# Mutational analysis of a minibinder against a Knr4/Smi1-like protein

The target is a Knr4/Smi1-like domain-containing protein from Gammaproteobacteria.

Target sequence: MDALNKIYLPPKDRAGIPPKSGWSHLEQQVGVTFPRDFKEITEAYGSGAFSSFLFLINPFEEYEGYDYLSDITRITDADAELSKQTFFTQSPYPNKSGLFPLAATDNGDTIYFKPSQDIDCYDLYLYDSRRGNNEVYNMTLADFIGEWASGQLKSKILEAPDNTDFQQ

Starting binder sequence: MRFTVNLETTGATYEVDLSINEDGEIRAIVFDADGRQLSEDDFPPEDFPGRTLQEVAFYAVIFHLKRPPRR

A model of the two together, with the target as the first chain:
């Protein structure tokens, strides 16, 4: 978190902030325990995009008509379809330990975590929008975003951003 | 050219119109089963090496479905 906050200035007036007991209620609904740092990023930044490109899939998004569970279902149903075509090589949520979406890019790439018992140590899966190219990182989402923003992430899917703005 | 895309996981059906735009890119227009236009996207043909047009139509539907919602 500290490295991320040094690259991106958190907004003063945040949108989509978790309500009281919001995380535990959501975790019961989806049957998944979210990473600690995903919760921290969501609380610190709210809804928006890092460098106007990497969007958190914020469960507490406030815009009219947004339904988080429908949004997750839309993504994971598409992943199940891709898996039948051999372009999504992991098991998607809601399958047991299936990849669960945390973020997406403006190009339609999706960043997932693989659910585990350790909320501080987990794998991230980055799938591109087209050919099912994917990359696996054993790092937190905060570290992933920090490395991407600083140009340290060695990715064939993502290019380093050209700014360090967080766009609401 | 019009292609029908059927998704096995949801049972949903889409229609996709594929054409070539002025810049030589593949233009894909995705429609729902009621004929409502859902999306329009242009793809460089190099994104689909060795793919059939039916496969391109399938990807246009998936690309639409996975795109982050806009405010």
């Amino acid at each position: 978190m500290d490295a991320l906050n040094k690259i991106y200035l958190p907004p003063k007036d945040r949108a989509g902030i978790p309500p009281k007991s919001g995380w535990s209620h959501l975790e019961q609904q989806v049957g998944v325990t979210f990473p600690r740092d995903f919760k921290e990023i969501t609380e610190a930044y709210g809804s928006g995009a890092f460098s106007s490109f990497l969007f958190l899939i914020n469960p507490f998004e406030e815009y009219e008509g947004y339904d988080y569970l429908s949004d997750i279902t839309r993504i994971t149903d598409a992943d199940a379809e891709l898996s039948k075509q051999t372009f999504f090589t992991q098991s998607p949520y809601p399958n047991k330990s299936g990849l669960f979406p945390l973020a997406a890019t403006d190009n339609g790439d999706t960043i997932y975590f693989k659910p585990s018992q350790d909320i501080d140590c987990y794998d991230l899966y980055l799938y591109d929008s087209r050919r099912g190219n994917n990359e696996v990182y054993n790092m937190t989402l905060a570290d992933f975003i920090g490395e991407w923003a600083s140009g340290q992430l060695k990715s064939k899917i993502l290019e380093a951003p050209d700014n360090t703005d967080f766009q609401q | 050219m019009r292609f029908t895309v059927n998704l096995e996981t949801t049972g949903a059906t889409y229609e996709v119109d594929l054409s070539i735009n002025e810049d030589g890119e593949i233009r894909a227009i995705v429609f729902d089963a009621d004929g409502r236009q859902l999306s329009e996207d242009d793809f460089p043909p190099e994104d689909f090496p060795g793919r059939t047009l039916q496969e391109v139509a399938f990807y246009a539907v998936i690309f639409h479905l996975k795109r982050p919602p806009r405010r």

All structures and effects on binding are computed predictions, not measured results.

## The binder helix and its flanking loops

In trial 1, with D47N, I62F and R70L applied, predicted binding is maintained. F62 in the binder helix lies against target A78, E81 and L82, as isoleucine does. N47 trades a salt bridge with target R130 for a hydrogen bond to its backbone, and position 70 still only grazes target Y63. Gains near target F87 may offset losses at target E81 and K84. The starting design remains the parent sequence.

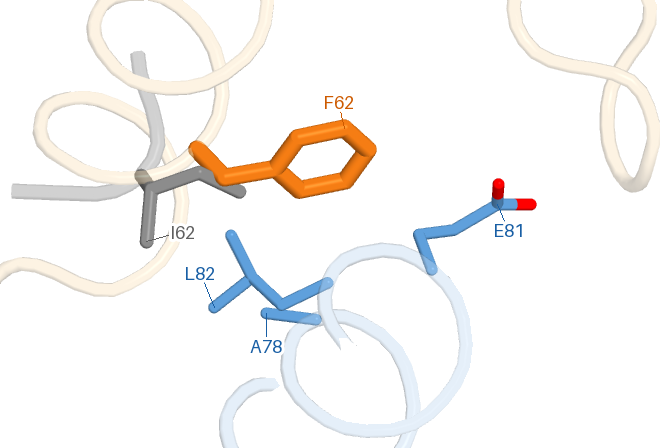
I62F beside target A78, E81 and L82, with the old side chain in gray, the new one in orange and target residues in blue. Throughout, dashed lines are the polar contacts of just the one model drawn; only those that persist from model to model count as bonds in the text.

In trial 2, R51S, L65A and K66Y appear to have no effect on modelled binding. S51 loses target F87, while A65 keeps only its backbone hydrogen bond to target R74. Binder Y66 gives up lysine's salt bridge to target D79 but hydrogen-bonds to that residue and spreads across target I75, A78 and L82. This broader contact may compensate for the shortened side chains. None is retained.

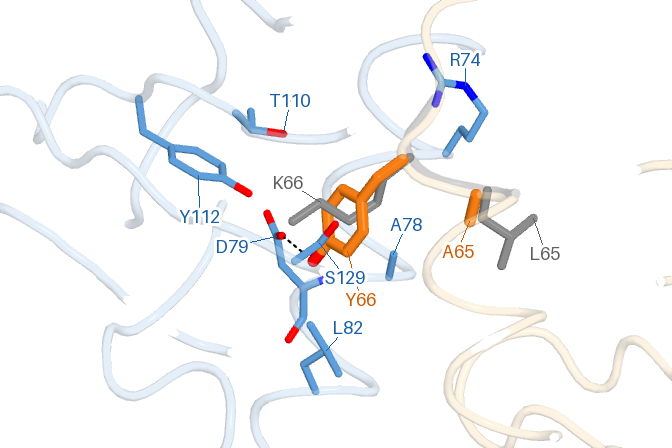
K66Y and L65A with target R74, A78, D79, L82 and Y112.

In trial 3, T9M, P69Q and R71L leave an equally good binder by prediction. In the loop after the first strand, M9 lies along target A80, E81 and K84, keeping the backbone hydrogen bond to E81 but losing threonine's side-chain bond. In the tail, Q69 loses target D71, and L71 exchanges a salt bridge with target E61 for contact with target F55 and D106. The parent sequence stands.

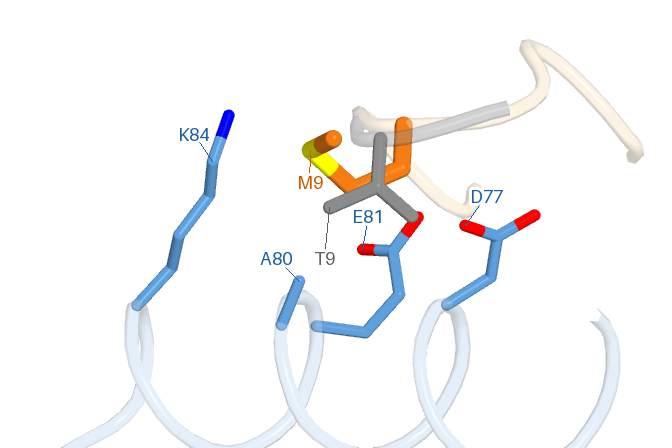
T9M with target D77, A80, E81 and K84.

## The surface around target F87 and R130

In trial 4, the E8D, D47E and Y59K variant is set against the parent sequence, and its predicted binding is indistinguishable. The shorter D8 loses the salt bridge to target K84 and sits near the like charge of target E81, whereas E47 pairs with both target R130 and R131. K59 leaves target F87 for R130. These changes may cancel, and none is kept.

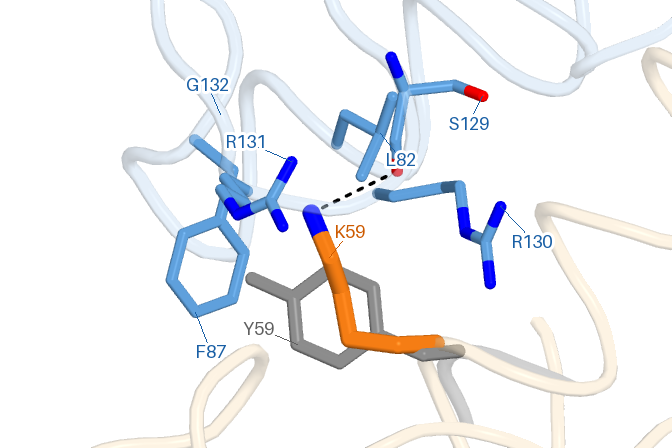
Y59K with target L82, F87, R130 and R131.

In trial 5, Y59R raises predicted affinity by a large margin. Arginine at this helix position preserves tyrosine's contact with target F87 and adds a hydrogen bond to the backbone of target R130, while binder F63 gains target G108. The benefit plausibly comes from engaging both F87 and R130, which neither tyrosine nor lysine does. Y59R enters the parent sequence.

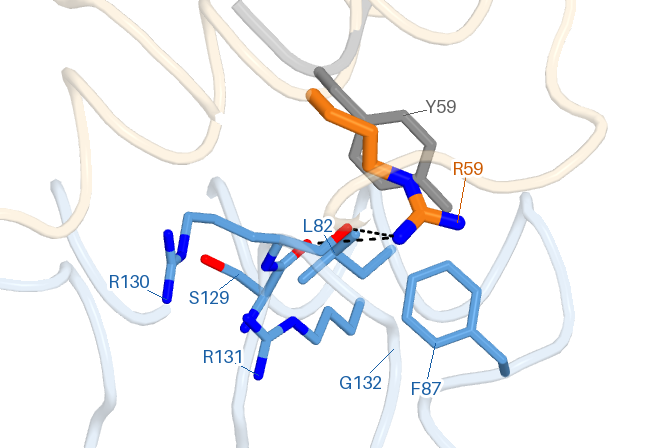
Y59R with target L82, F87, S129 and R130.

In trial 6, with T9I, R59F and F63H applied, binding is predicted to be enhanced. I9 loses threonine's side-chain hydrogen bond but covers target D77, A80, E81 and K84. F59 gives up the bond to the target R130 backbone yet spans target L82, F87 and R130, so arginine is not essential here. H63 trades some packing for a hydrogen bond to target S129. The contributions cannot be separated, and all three mutations are carried forward.

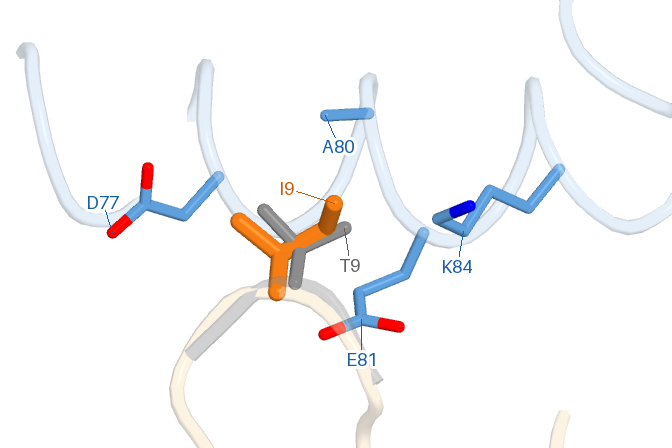
T9I with target D77, A80, E81 and K84.

## The tail and the face against the target helix

In trial 7, R70K appears to have no effect on predicted binding. Either basic residue only brushes target Y63, which suggests that this tail position contributes little. The parent sequence keeps arginine.

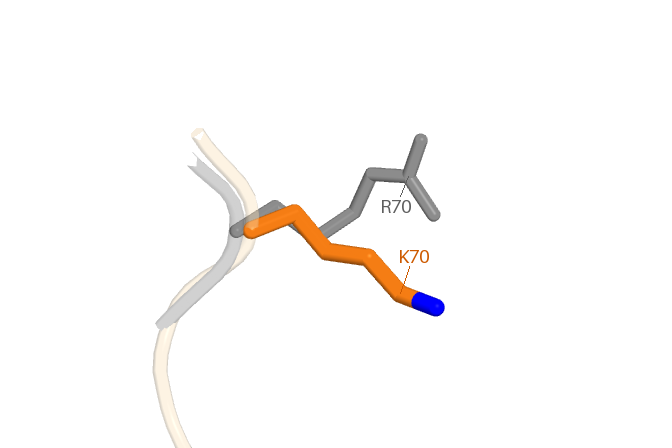
R70K, with no target residue close enough to be drawn.

In trial 8, F48I, F58V and I62M leave a much weaker binder in the model. I48 all but loses target R130, and binder D47 loses its salt bridge to that residue. Where F58 covers target E81, L82 and Q85, valine scarcely reaches Q85. M62 keeps target A78 and L82 and adds E81, so removal of the aromatic rings is the likelier cause. The mutations are discarded.

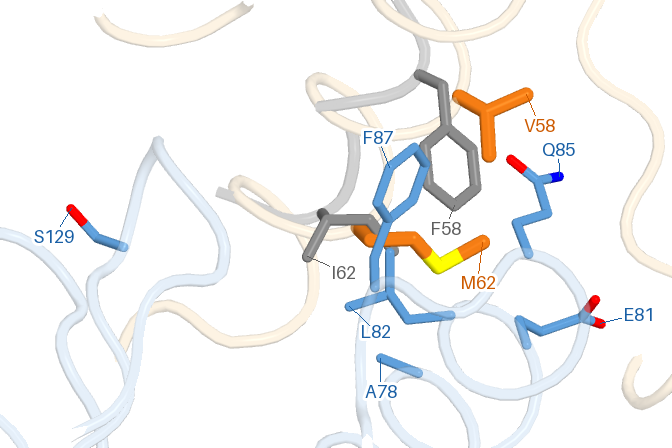
I62M and F58V with target A78, E81, L82 and Q85.

In trial 9, the T10S, F43W and L65Y variant is predicted to bind less well than the parent sequence. S10 loses threonine's contact with target D77, while W43, on a binder strand, still meets target R130. Y65 keeps the backbone bond to target R74 and adds target A78, but binder P68 comes away from target F55, A104 and T105. A bulkier end to the helix may displace the tail, although no mutation is isolated. None is kept.

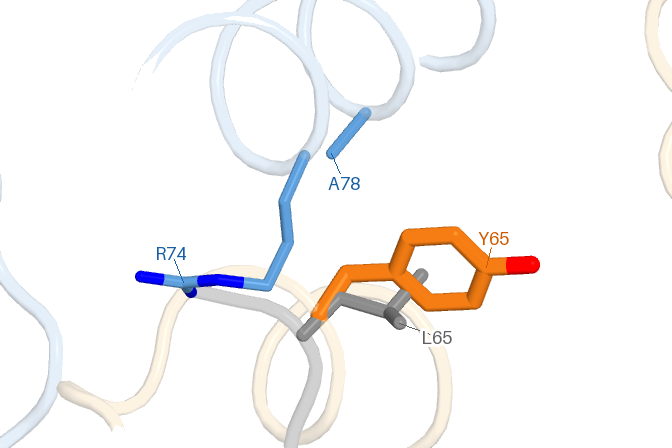
L65Y with target R74 and A78.

In trial 10, E55Q keeps predicted affinity unchanged. Neither side chain at this helix position makes steady contact with the target, so the charge presumably matters little. The parent sequence keeps E55.

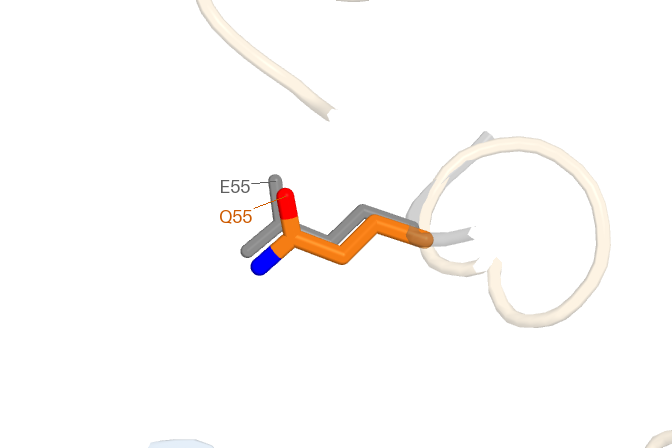
E55Q, with no target residue close enough to be drawn.

## Charged and polar contacts across the interface

In trial 11, with I9L, D47Y and R71I applied, predicted binding is greatly reduced. L9 loses target D77. Y47 still touches target R130 but cannot replace aspartate's salt bridges to R130 and R131, and I71 forfeits the salt bridge to target E61. Binder H63 also loses target N107 and S129. Earlier variants tolerate losing the charge at 47 or 71 separately, so the damage may be cumulative. The parent sequence stands.

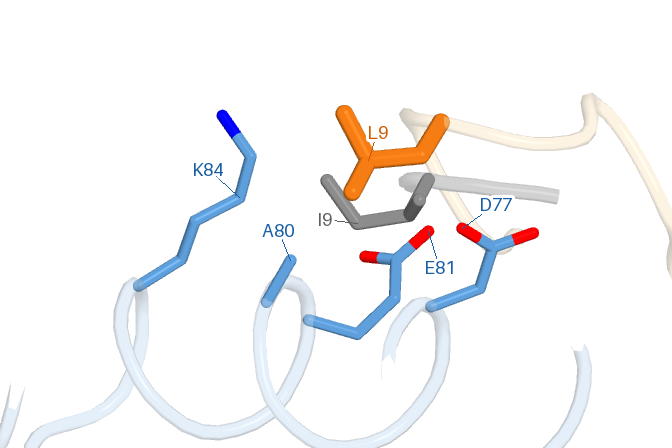
I9L with target D77, A80, E81 and K84.

In trial 12, F59M, H63Y and K66Y appear to impair modelled binding. M59 holds target L82 and F87 but no longer reaches R130. Binder Y63 gains packing but loses the hydrogen bond to target S129, and binder Y66 again replaces the salt bridge to target D79 with hydrogen bonds and packing. Since K66Y is tolerated in trial 2, positions 59 and 63 may matter more, though the background differs. None is retained.

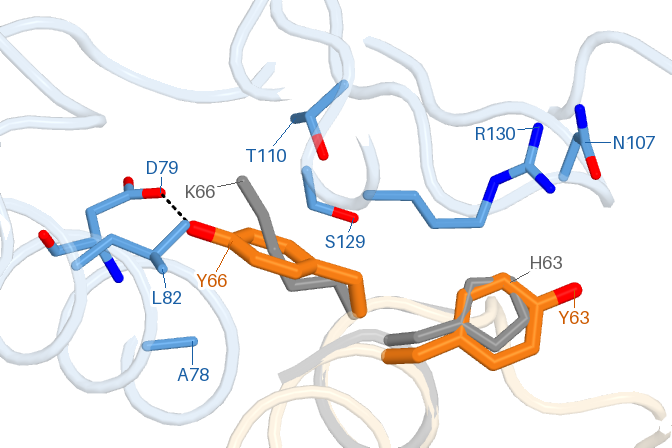
K66Y and H63Y with target D79, L82, N107, S129 and R130.

In trial 13, A60T, R67M and R70K leave a stronger binder by prediction. Just past the helix, M67 keeps the backbone hydrogen bond to target R74 and adds packing against target D106 and N107. Binder H63, L65 and K66 also gain contacts. R70K is neutral alone, and position 60 has no steady target contact, so the flexible, uncharged methionine is the likeliest contributor, though an indirect effect of T60 is possible. All three join the parent sequence.

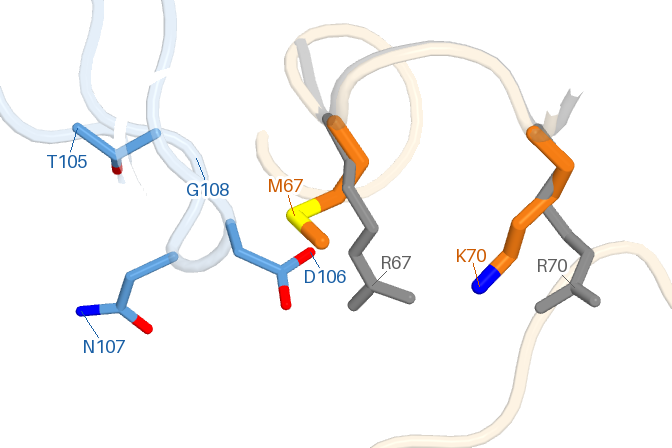
R67M with target T105, D106, N107 and G108.

In trial 14, the E8V, L65R and R71W variant is compared with the parent sequence, and its predicted binding is far inferior. V8 and R65 keep their backbone hydrogen bonds, but V8 loses the salt bridge to target K84, and R65 loses packing on target R74 and A78. W71 loses target F55 and the salt bridge to target E61. Backbone bonds alone seem unable to offset these combined losses, and the variant is dropped.

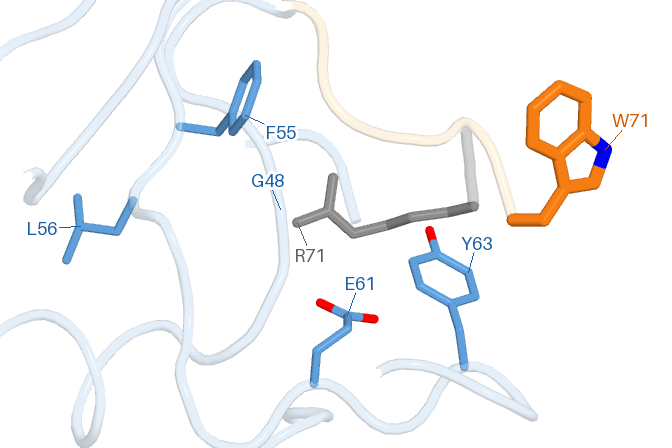
R71W with target F55, L56, E61 and Y63.

In trial 15, F48Y lowers predicted affinity. Tyrosine keeps this loop's packing on target R130 and adds a hydrogen bond to it, and binder D41 gains a salt bridge there. However, binder F59 loses target R130, F58 loses target L82, and T10 loses its backbone bond to target E81. The hydroxyl may redirect R130 at the expense of packing elsewhere. F48 is retained.

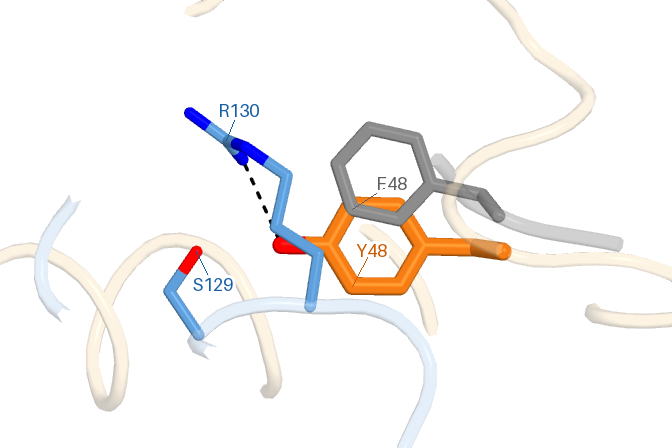
F48Y with target S129 and R130.

In trial 16, with F43W, R51P and K66Q applied, binding is predicted to fall sharply. W43 still meets target R130, but P51 loses target F87. Q66 hydrogen-bonds to target D79 yet lacks lysine's salt bridge and its bond to target Y112. Binder H63 also loses its hydrogen bonds to target S129 and R130. Weaker anchoring at the end of the helix and a proline-constrained loop could both contribute. None is kept.

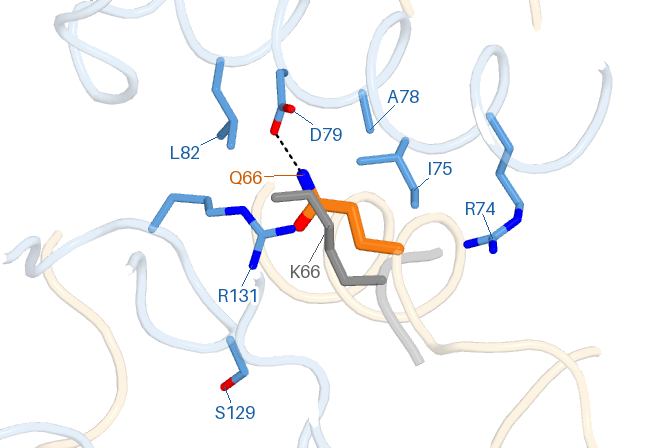
K66Q with target I75, A78, D79, S129 and R131.

## What the target favors

The best design comes from trial 13. It carries T9I, Y59F, A60T, F63H, R67M and R70K, and is predicted to bind far better than the starting design, with a confidently modelled interface.

Final binder sequence: MRFTVNLEITGATYEVDLSINEDGEIRAIVFDADGRQLSEDDFPPEDFPGRTLQEVAFFTVIHHLKMPPKR

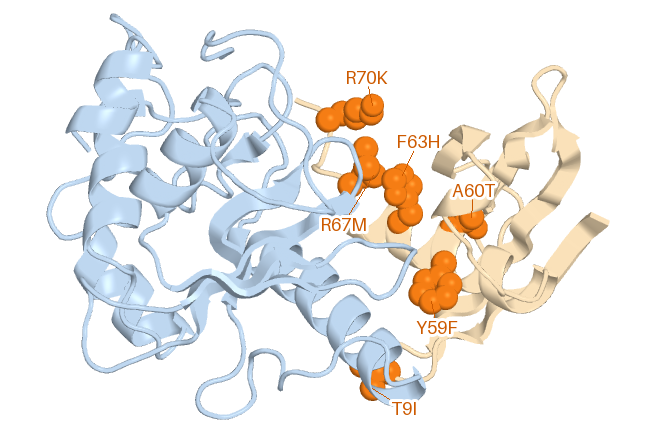
The final complex, with the target in pale blue, the binder in pale orange and side chains that differ from the start as orange spheres.

The predictions favor a binder helix that covers target A78, L82 and F87 with large hydrophobic side chains at 58, 59 and 62. Position 59 does best when it reaches both target F87 and R130, as arginine and phenylalanine do. Histidine at 63 suits the polar loop at target S129, and lysine at 66 pairs with target D79 and Y112, although tyrosine is tolerated there in one combination.

Around the helix, the favored design holds target E81 and R74 through backbone hydrogen bonds, with I9, M67 and P68 adding packing. Binder E8, D47 and R71 complement the charges of target K84, R130/R131 and E61, respectively. Positions 55 and 70 accept conservative changes.

The predictions disfavor tyrosine at 48, despite its extra hydrogen bond. On evidence from combined mutations only, they also argue against shrinking F48 and F58, placing tyrosine or arginine at 65, pairing proline at 51 with glutamine at 66, and removing several salt bridges at once.